# Reshaping a minibinder against a Klebsiella CaiF/GrlA family regulator

The binder covers a patch of helices and loops on a CaiF/GrlA family transcriptional regulator from Klebsiella. This surface offers proline, aromatic and leucine side chains for nonpolar packing, along with charged groups and exposed backbone.

Target sequence: MQKPSKKPQPYKLPSEIEGTPYENAPLYLAVAYWAYLQKKAVTVSDVRKSFGISFRRASDLLEYLTEQGSKVVSAECFLLPQPTGCRLKRRAWRVSSLDNSFL

Starting binder, 78 residues: SLERIKRIIRVQVAGYEFEGSRISARELYNKIMAFLRMLGIRVSRREFLRILREVLREAERRGERRRARILRAILRAQ

Predicted complex (target, then binder):
């Protein structure tokens, strides 16, 4: 028996991931698959809530999807339309495809 | 097949490269082997390490220094 992993930041998996190969995949790929399944753009807040992780961790994961070294995710980041008078910029990501031929 | 296993190694190492300071290279090896078993891919330790060396050589050729360091750490842990 391997020693239990120590000191990773905890996270949860949305029910959509359970029972799929992505349940055991690296977190960035689980997030990518979850985002793909939403069929719409997702925000940092969406990932934070669904995976139970910090805002910074969720932000870093989503940013990584646009540049990930494995090249298996097609994702795009863009700015959401904001109400008139709102000066805050809100980023969103859309995962358009995943190369899952290796699964 | 060889390319499928290489792809899986690259996917797992990318995750470790991004977030992996929390687990050891030995734990990463075990994680990759468990993932392969879950997918029904049967590969011996010896054959896996041979494939890993090929991925390392590719990373070195491409100048991917952090990835190469991780791959060397897995090999050294064996």
């Amino acid at each position: 028996m391997q020693k239990p992993s120590k000191k990773p930041q905890p996270y949860k998996l949305p029910s959509e991931i359970e029972g799929t190969p992505y349940e055991n995949a690296p977190l960035y790929l689980a997030v990518a698959y979850w985002a793909y399944l939403q069929k719409k753009a997702v925000t940092v807040s969406d990932v934070r809530k669904s995976f139970g992780i910090s805002f910074r961790r969720a932000s870093d994961l989503l940013e990584y999807l646009t540049e990930q070294g494995s090249k298996v995710v097609s994702a795009e980041c863009f700015l959401l339309p904001q109400p008139t008078g709102c000066r805050l910029k809100r980023r969103a990501w859309r995962v358009s495809s995943l190369d899952n031929s290796f699964l | 097949s060889l390319e499928r296993i290489k792809r899986i190694i690259r996917v797992q190492v990318a995750g470790y490269e991004f977030e992996g300071s929390r687990i050891s290279a030995r734990e990463l090896y075990n994680k990759i082997m468990a993932f392969l078993r879950m997918l029904g891919i049967r590969v011996s330790r010896r054959e896996f390490l041979r494939i890993l060396r090929e991925v390392l050589r590719e990373a070195e050729r491409r100048g991917e220094r952090r990835r190469a360091r991780i791959l060397r750490a897995i090999l050294r842990a064996q």

The binder's first helix initially reaches from target D99, F102 and L103, across P26 and Y28, to R57 and Y64. Its second helix meets target P21, N24, A25 and L103.

Each step makes substitutions in the best design so far. All structures and binding outcomes here are predictions, with no experimental measurements behind them.

## Step 1: E19->S

Benchmarked against the starting design, the E19->S variant ranks far lower for predicted binding. Binder E19, in the first helix, forms a salt bridge with target R57. Serine, short and uncharged, only grazes that arginine, and the pose shifts. Losing the charge pair probably contributes, and E19 stays.

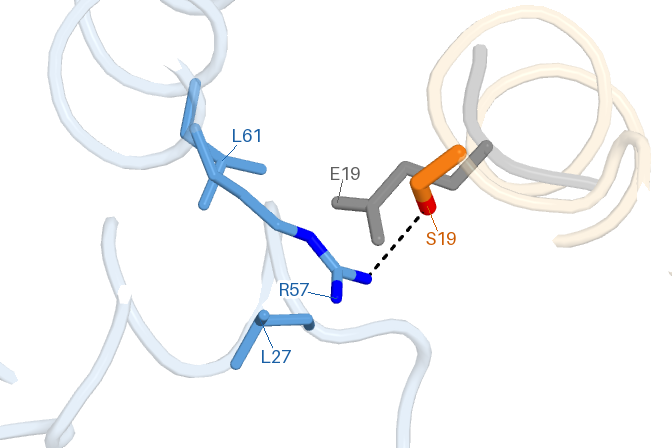
Binder E19->S beside target L27, R57 and L61, with the old side chain gray, the new one orange and target residues blue. In every panel, a dashed line is a polar contact in that particular model; the text follows the consensus of the predictions, so the two can differ.

## Step 2: Q12->R and R26->P

Grafting Q12->R and R26->P onto the starting design greatly loosens its predicted grip. Binder Q12 originally rests on target P26, while binder R26 makes no lasting contact. The variant cannot be placed reliably. Proline may disrupt the second helix, or arginine may suit position 12 poorly; the pair cannot separate these possibilities.

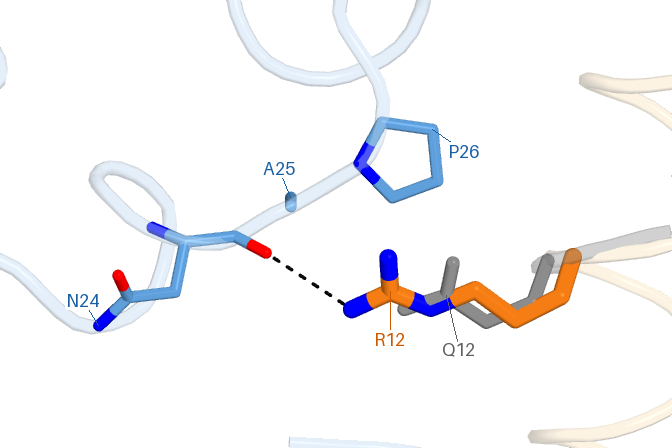
Binder Q12->R near target N24, A25 and P26.

## Step 3: E19->Y and R26->W

With E19->Y and R26->W, predicted affinity falls sharply. Tyrosine gives up the salt bridge and hardly reaches target R57, while binder position 26 still has no regular partner. The resemblance to step 1 points toward the lost glutamate, although tryptophan may contribute.

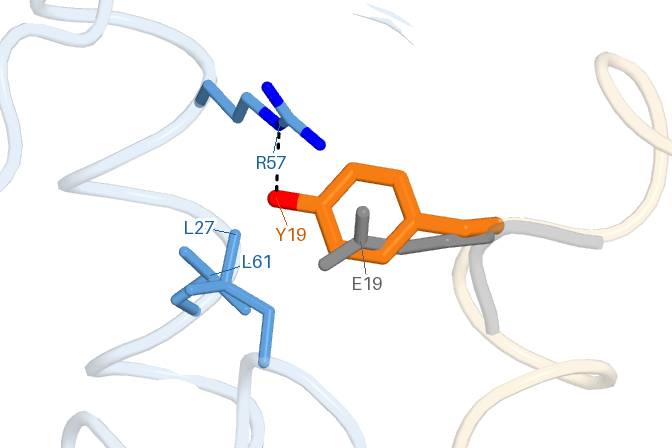
Binder E19->Y beside target L27, R57 and L61.

## Step 4: F18->R and F35->I

Compared with the starting design, the variant with F18->R and F35->I ranks far lower for predicted binding. Binder F18 originally lies against target D60, L61 and Y64, and binder F35 against target N24, A25 and L103. No dependable pose emerges afterward, perhaps because both contacting helices lose an aromatic surface at once.

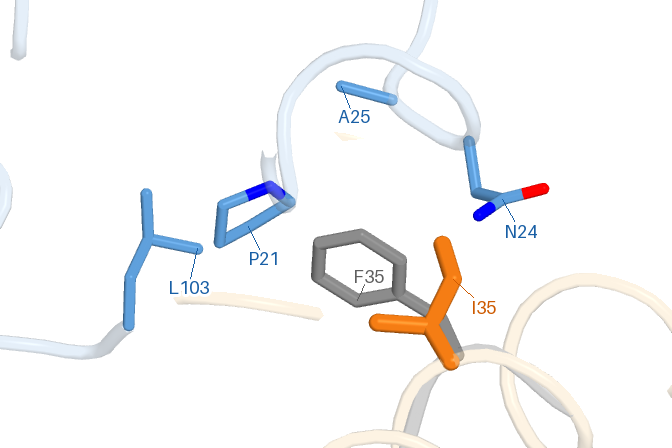
Binder F35->I, overlaid on the earlier pose, with target P21, N24, A25 and L103.

## Step 5: F18->V and M38->G

Introducing F18->V and M38->G improves the binder's modelled grip. Valine keeps the packing against target L61 and Y64 but leaves D60, and binder A14 now also meets target Y64. Glycine gives up the second-helix methionine's contacts with target P21 and N24. Smaller side chains may let the helices settle better, though neither substitution can take sole credit. Both are carried forward.

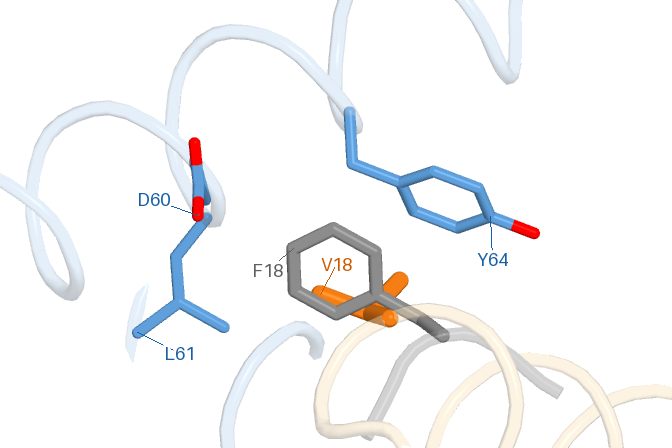
Binder F18->V beside target D60, L61 and Y64.

## Step 6: R22->D and F35->T

With R22->D and F35->T, computed affinity falls far below that of the best design so far. Binder R22, in a loop, sits near the similarly charged target R57, so an acid looks helpful. However, small, polar threonine replaces the packing ring of binder F35, and the variant has no trustworthy pose. Step 4 also removes this ring and loses the pose, which suggests an anchoring role.

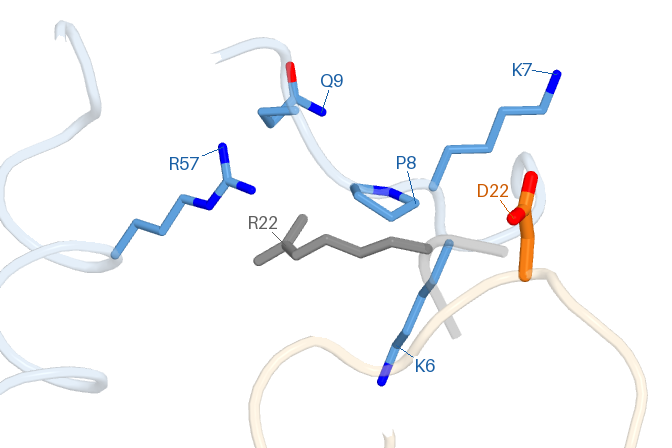
Binder R22->D with target K6, K7, P8, Q9 and R57.

## Step 7: Q12->M

Benchmarked against the best design so far, the Q12->M variant ranks higher for predicted binding. Both side chains contact target P26, but nonpolar methionine plausibly suits the proline ring better than an amide does.

The pose also shifts. Binder R4 transfers its packing and a backbone hydrogen bond from target F102 to S101. Binder R7 trades a hydrogen bond with target S101 for one with the backbone of target K71. M12 is carried forward.

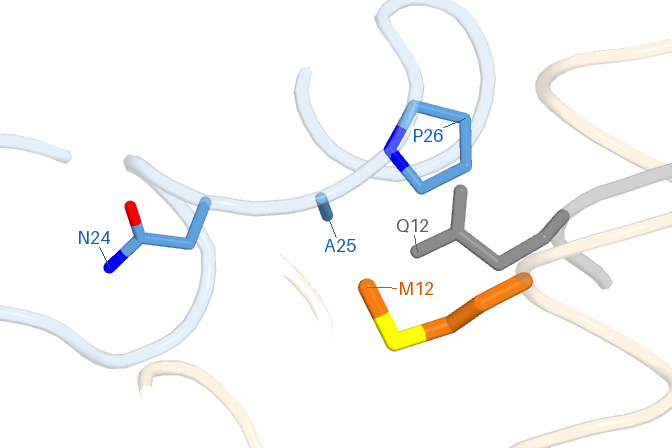
Binder Q12->M near target N24, A25 and P26.

## Step 8: G15->L and V18->M

Grafting G15->L and V18->M onto the best design so far greatly loosens its predicted grip. Binder G15, in the first helix, only brushes target P26 and Y28; leucine presses against both and L29. Methionine at binder position 18 keeps target Y64 and adds Y28.

Meanwhile, binder Y16 loses its hydrogen bonds to the backbone of target N24 and A25, and its packing against A25. The added bulk may prop the helix out of position, so more contact need not mean a better fit.

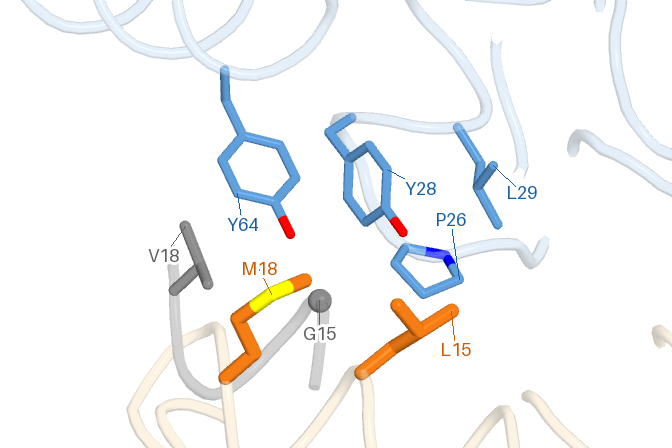
Binder G15->L and V18->M with target P26, Y28, L29 and Y64.

## Step 9: R7->D

With R7->D, predicted affinity stays about where it was. Binder R7, in the first helix, forms a salt bridge with target D99 and a hydrogen bond to the backbone of target K71. Aspartate loses both and merely skims target F102. The contacts do not explain this tolerance. R7 is retained.

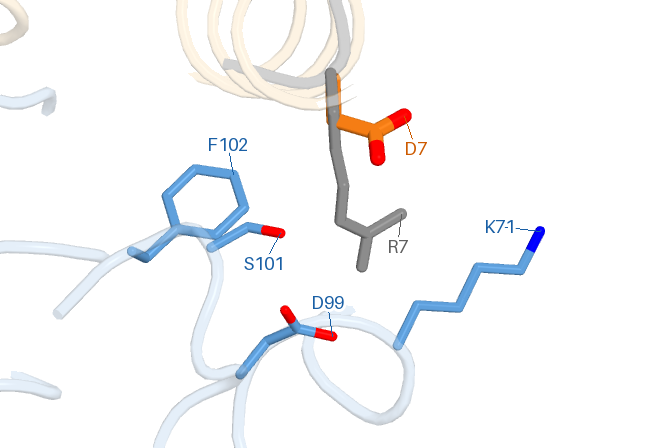
Binder R7->D with target K71, D99, S101 and F102.

## Step 10: K31->D and M33->R

Set against the best design so far, the variant with K31->D and M33->R ranks lower for predicted binding. In the second helix, binder K31 leans on target N24, a contact the shorter aspartate loses. Binder position 33 has no consistent partner before or after. The pose shifts, returning binder R4 to target F102. Lost packing or altered charge could be responsible.

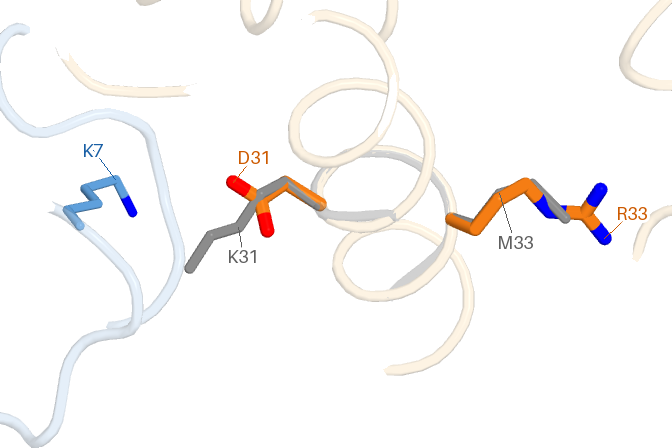
Binder K31->D and M33->R with target K7, the old binder overlaid on the new pose.

## Step 11: V18->Q and K31->S

Adding V18->Q and K31->S severely weakens the modelled grip. Glutamine still meets target Y64, though with a more polar side chain, and serine scarcely reaches target N24. Binder Y16 loses its hydrogen bonds to the target backbone. New contacts, including a backbone hydrogen bond from binder V11 to target Y28, apparently cannot compensate.

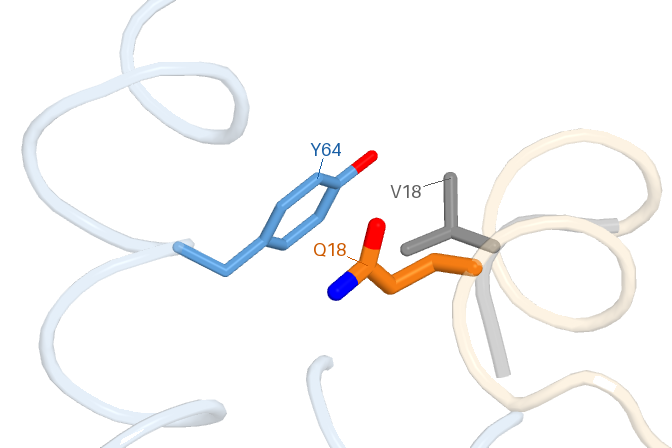
Binder V18->Q beside target Y64.

## Step 12: R4->D and E19->D

With R4->D and E19->D, predicted affinity falls steeply. Binder R4, early in the first helix, donates hydrogen bonds to the backbone of target S101 and L103. Aspartate cannot do this and instead rests against target F102.

Binder E19 by now bonds to the backbone of target L27, whereas the shorter aspartate pairs with target R57. The pose shifts and binder Y16 loses its hydrogen bonds. Regaining a salt bridge is evidently not enough.

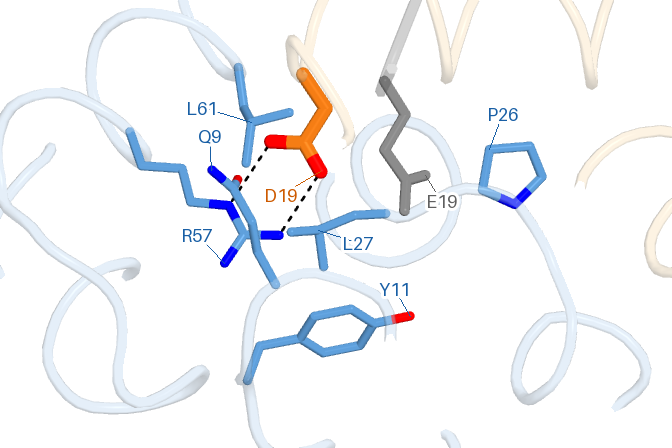
Binder E19->D with target Q9, Y11, P26, L27, R57 and L61.

## Step 13: M12->F and V18->F

Benchmarked against the best design so far, the variant with M12->F and V18->F ranks about equally for predicted binding. Binder position 12 extends its contact from target P26 to N24 and A25, and position 18 adds target D60 to Y64. Binder Y16 loses its hold on target N24 and A25, so gains and losses may cancel. Neither substitution is kept.

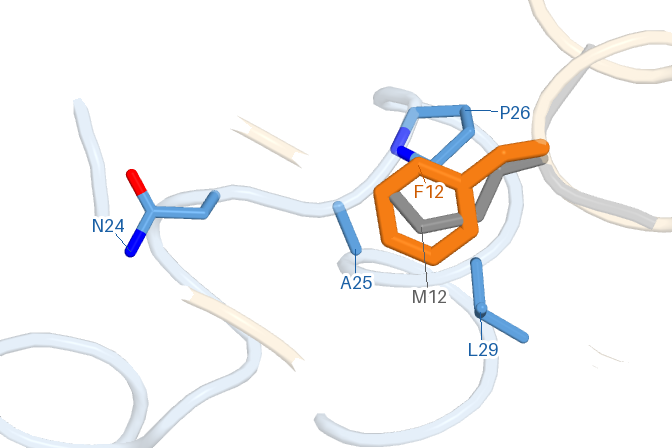
Binder M12->F with target N24, A25, P26 and L29.

## Step 14: G15->Y and L39->F

Grafting G15->Y and L39->F onto the best design so far greatly loosens its computed grip. Tyrosine lies against target P26, Y28, L29 and Y64, where glycine makes little contact. In the second helix, phenylalanine keeps leucine's partners, target P21 and F102, and adds Y22 and L103. Binder Y16 again loses its hydrogen bonds, suggesting crowding at position 15 as in step 8.

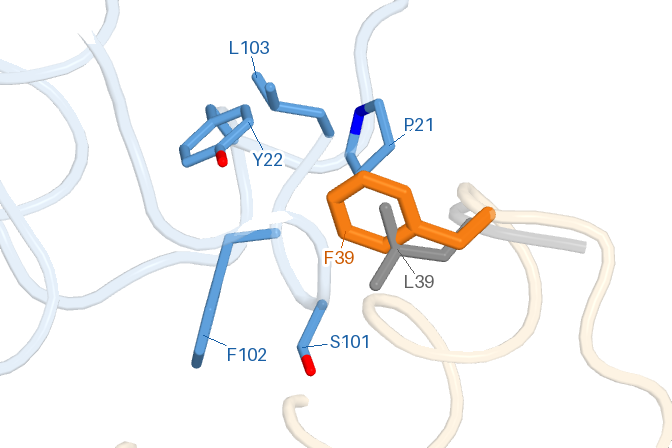
Binder L39->F with target P21, Y22, S101, F102 and L103.

## Step 15: V11->W

With V11->W, predicted affinity drops sharply. Binder V11, in the first helix, nestles against target V72 and F102. Tryptophan also reaches target Y22, L29 and L103, but the pose shifts, separating binder R4 from target S101 and breaking the bond from binder R7 to target K71. The ring is probably too large for this site.

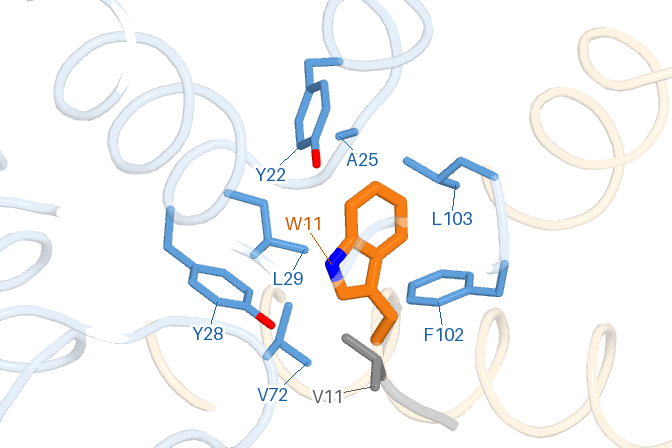
Binder V11->W among target Y22, A25, Y28, L29, V72, F102 and L103.

## Step 16: G15->A and L39->M

Compared with the best design so far, the variant with G15->A and L39->M ranks far lower for predicted binding. Alanine contacts target P26, while methionine adds target L103 to P21 and F102. Binder Y16 loses its hydrogen bonds, as in the other variants that replace G15. Even a methyl group may be too much there.

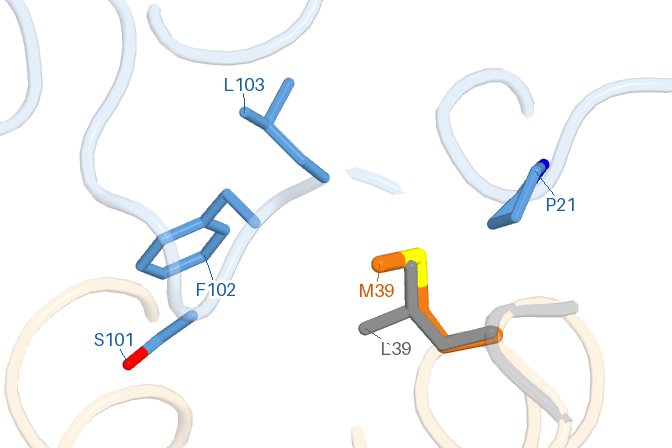
Binder L39->M with target P21, S101, F102 and L103.

## Step 17: Y16->L

Introducing Y16->L loosens the binder's predicted grip. This first-helix tyrosine bonds to the backbone of target N24 and A25 and lies against A25 and P26. Leucine, lacking both ring and hydroxyl, keeps no stable contact. This single substitution supports the inference that the tyrosine's interactions matter.

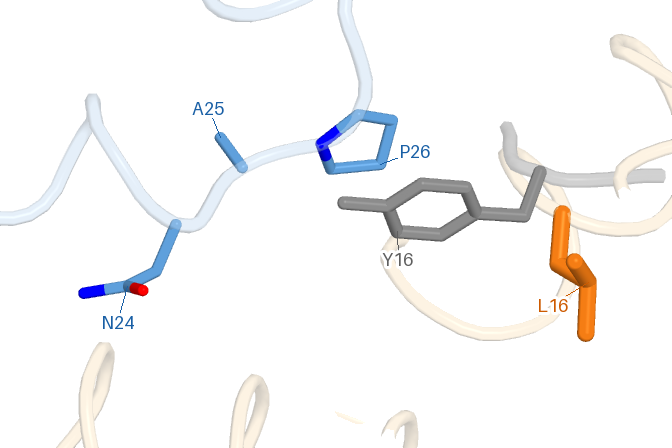
Binder Y16->L near target N24, A25 and P26.

## Step 18: L39->M and R67->H

With L39->M and R67->H, predicted affinity rises. Flexible methionine keeps target P21 and F102 and reaches L103, while binder R7 gains packing against target S101. Binder position 67, in the fourth helix, has no persistent target contact either way. Methionine is therefore the likelier contributor, though it is never tested alone, and G15->A becomes the likelier cause of the loss in step 16. Both L39->M and R67->H are kept.

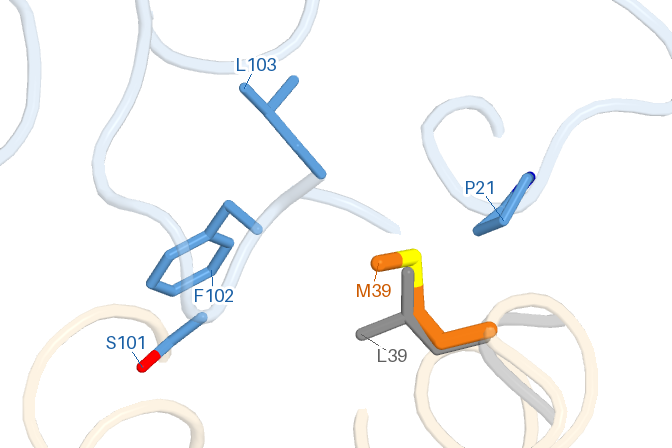
Binder L39->M beside target P21, S101, F102 and L103.

## What the predictions favor

The best design overall carries Q12->M, F18->V, M38->G, L39->M and R67->H. It ranks far above the start for predicted binding, and its interface is modelled with confidence.

Final sequence: SLERIKRIIRVMVAGYEVEGSRISARELYNKIMAFLRGMGIRVSRREFLRILREVLREAERRGERRHARILRAILRAQ

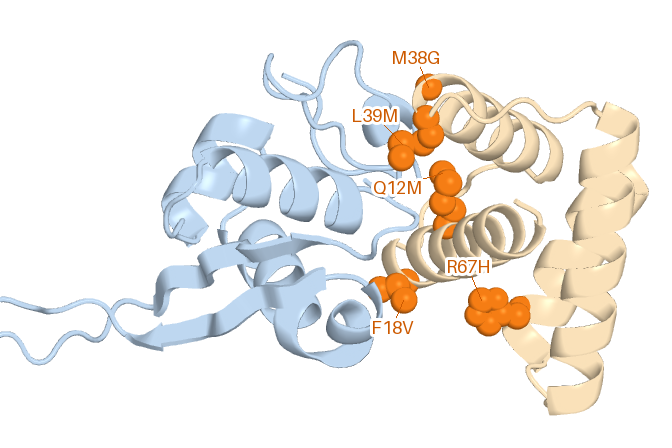
The final complex, with the target pale blue, the binder pale orange and side chains that differ from the start as orange spheres.

On the binder's first helix, the predictions favor well-fitted nonpolar side chains: I8 against target F102, compact V11 against target V72 and F102, M12 on target P26, and V18 on target Y64. On the second, they favor aromatic F35 and flexible M39 around target P21 and F102, with binder K31 reaching target N24.

The favored polar contacts engage the target's backbone: binder R4 with target S101 and L103, binder Y16 with target N24 and A25, and binder E19 with target L27. The salt bridge from binder R7 appears dispensable.

In the binder, the predictions argue against tryptophan at position 11 and against giving up Y16 or E19. On the less direct evidence of paired substitutions, they also discourage removing the F35 ring or placing any side chain at G15. Above all, they favor packing that leaves the hydrogen bonds to the target's backbone intact.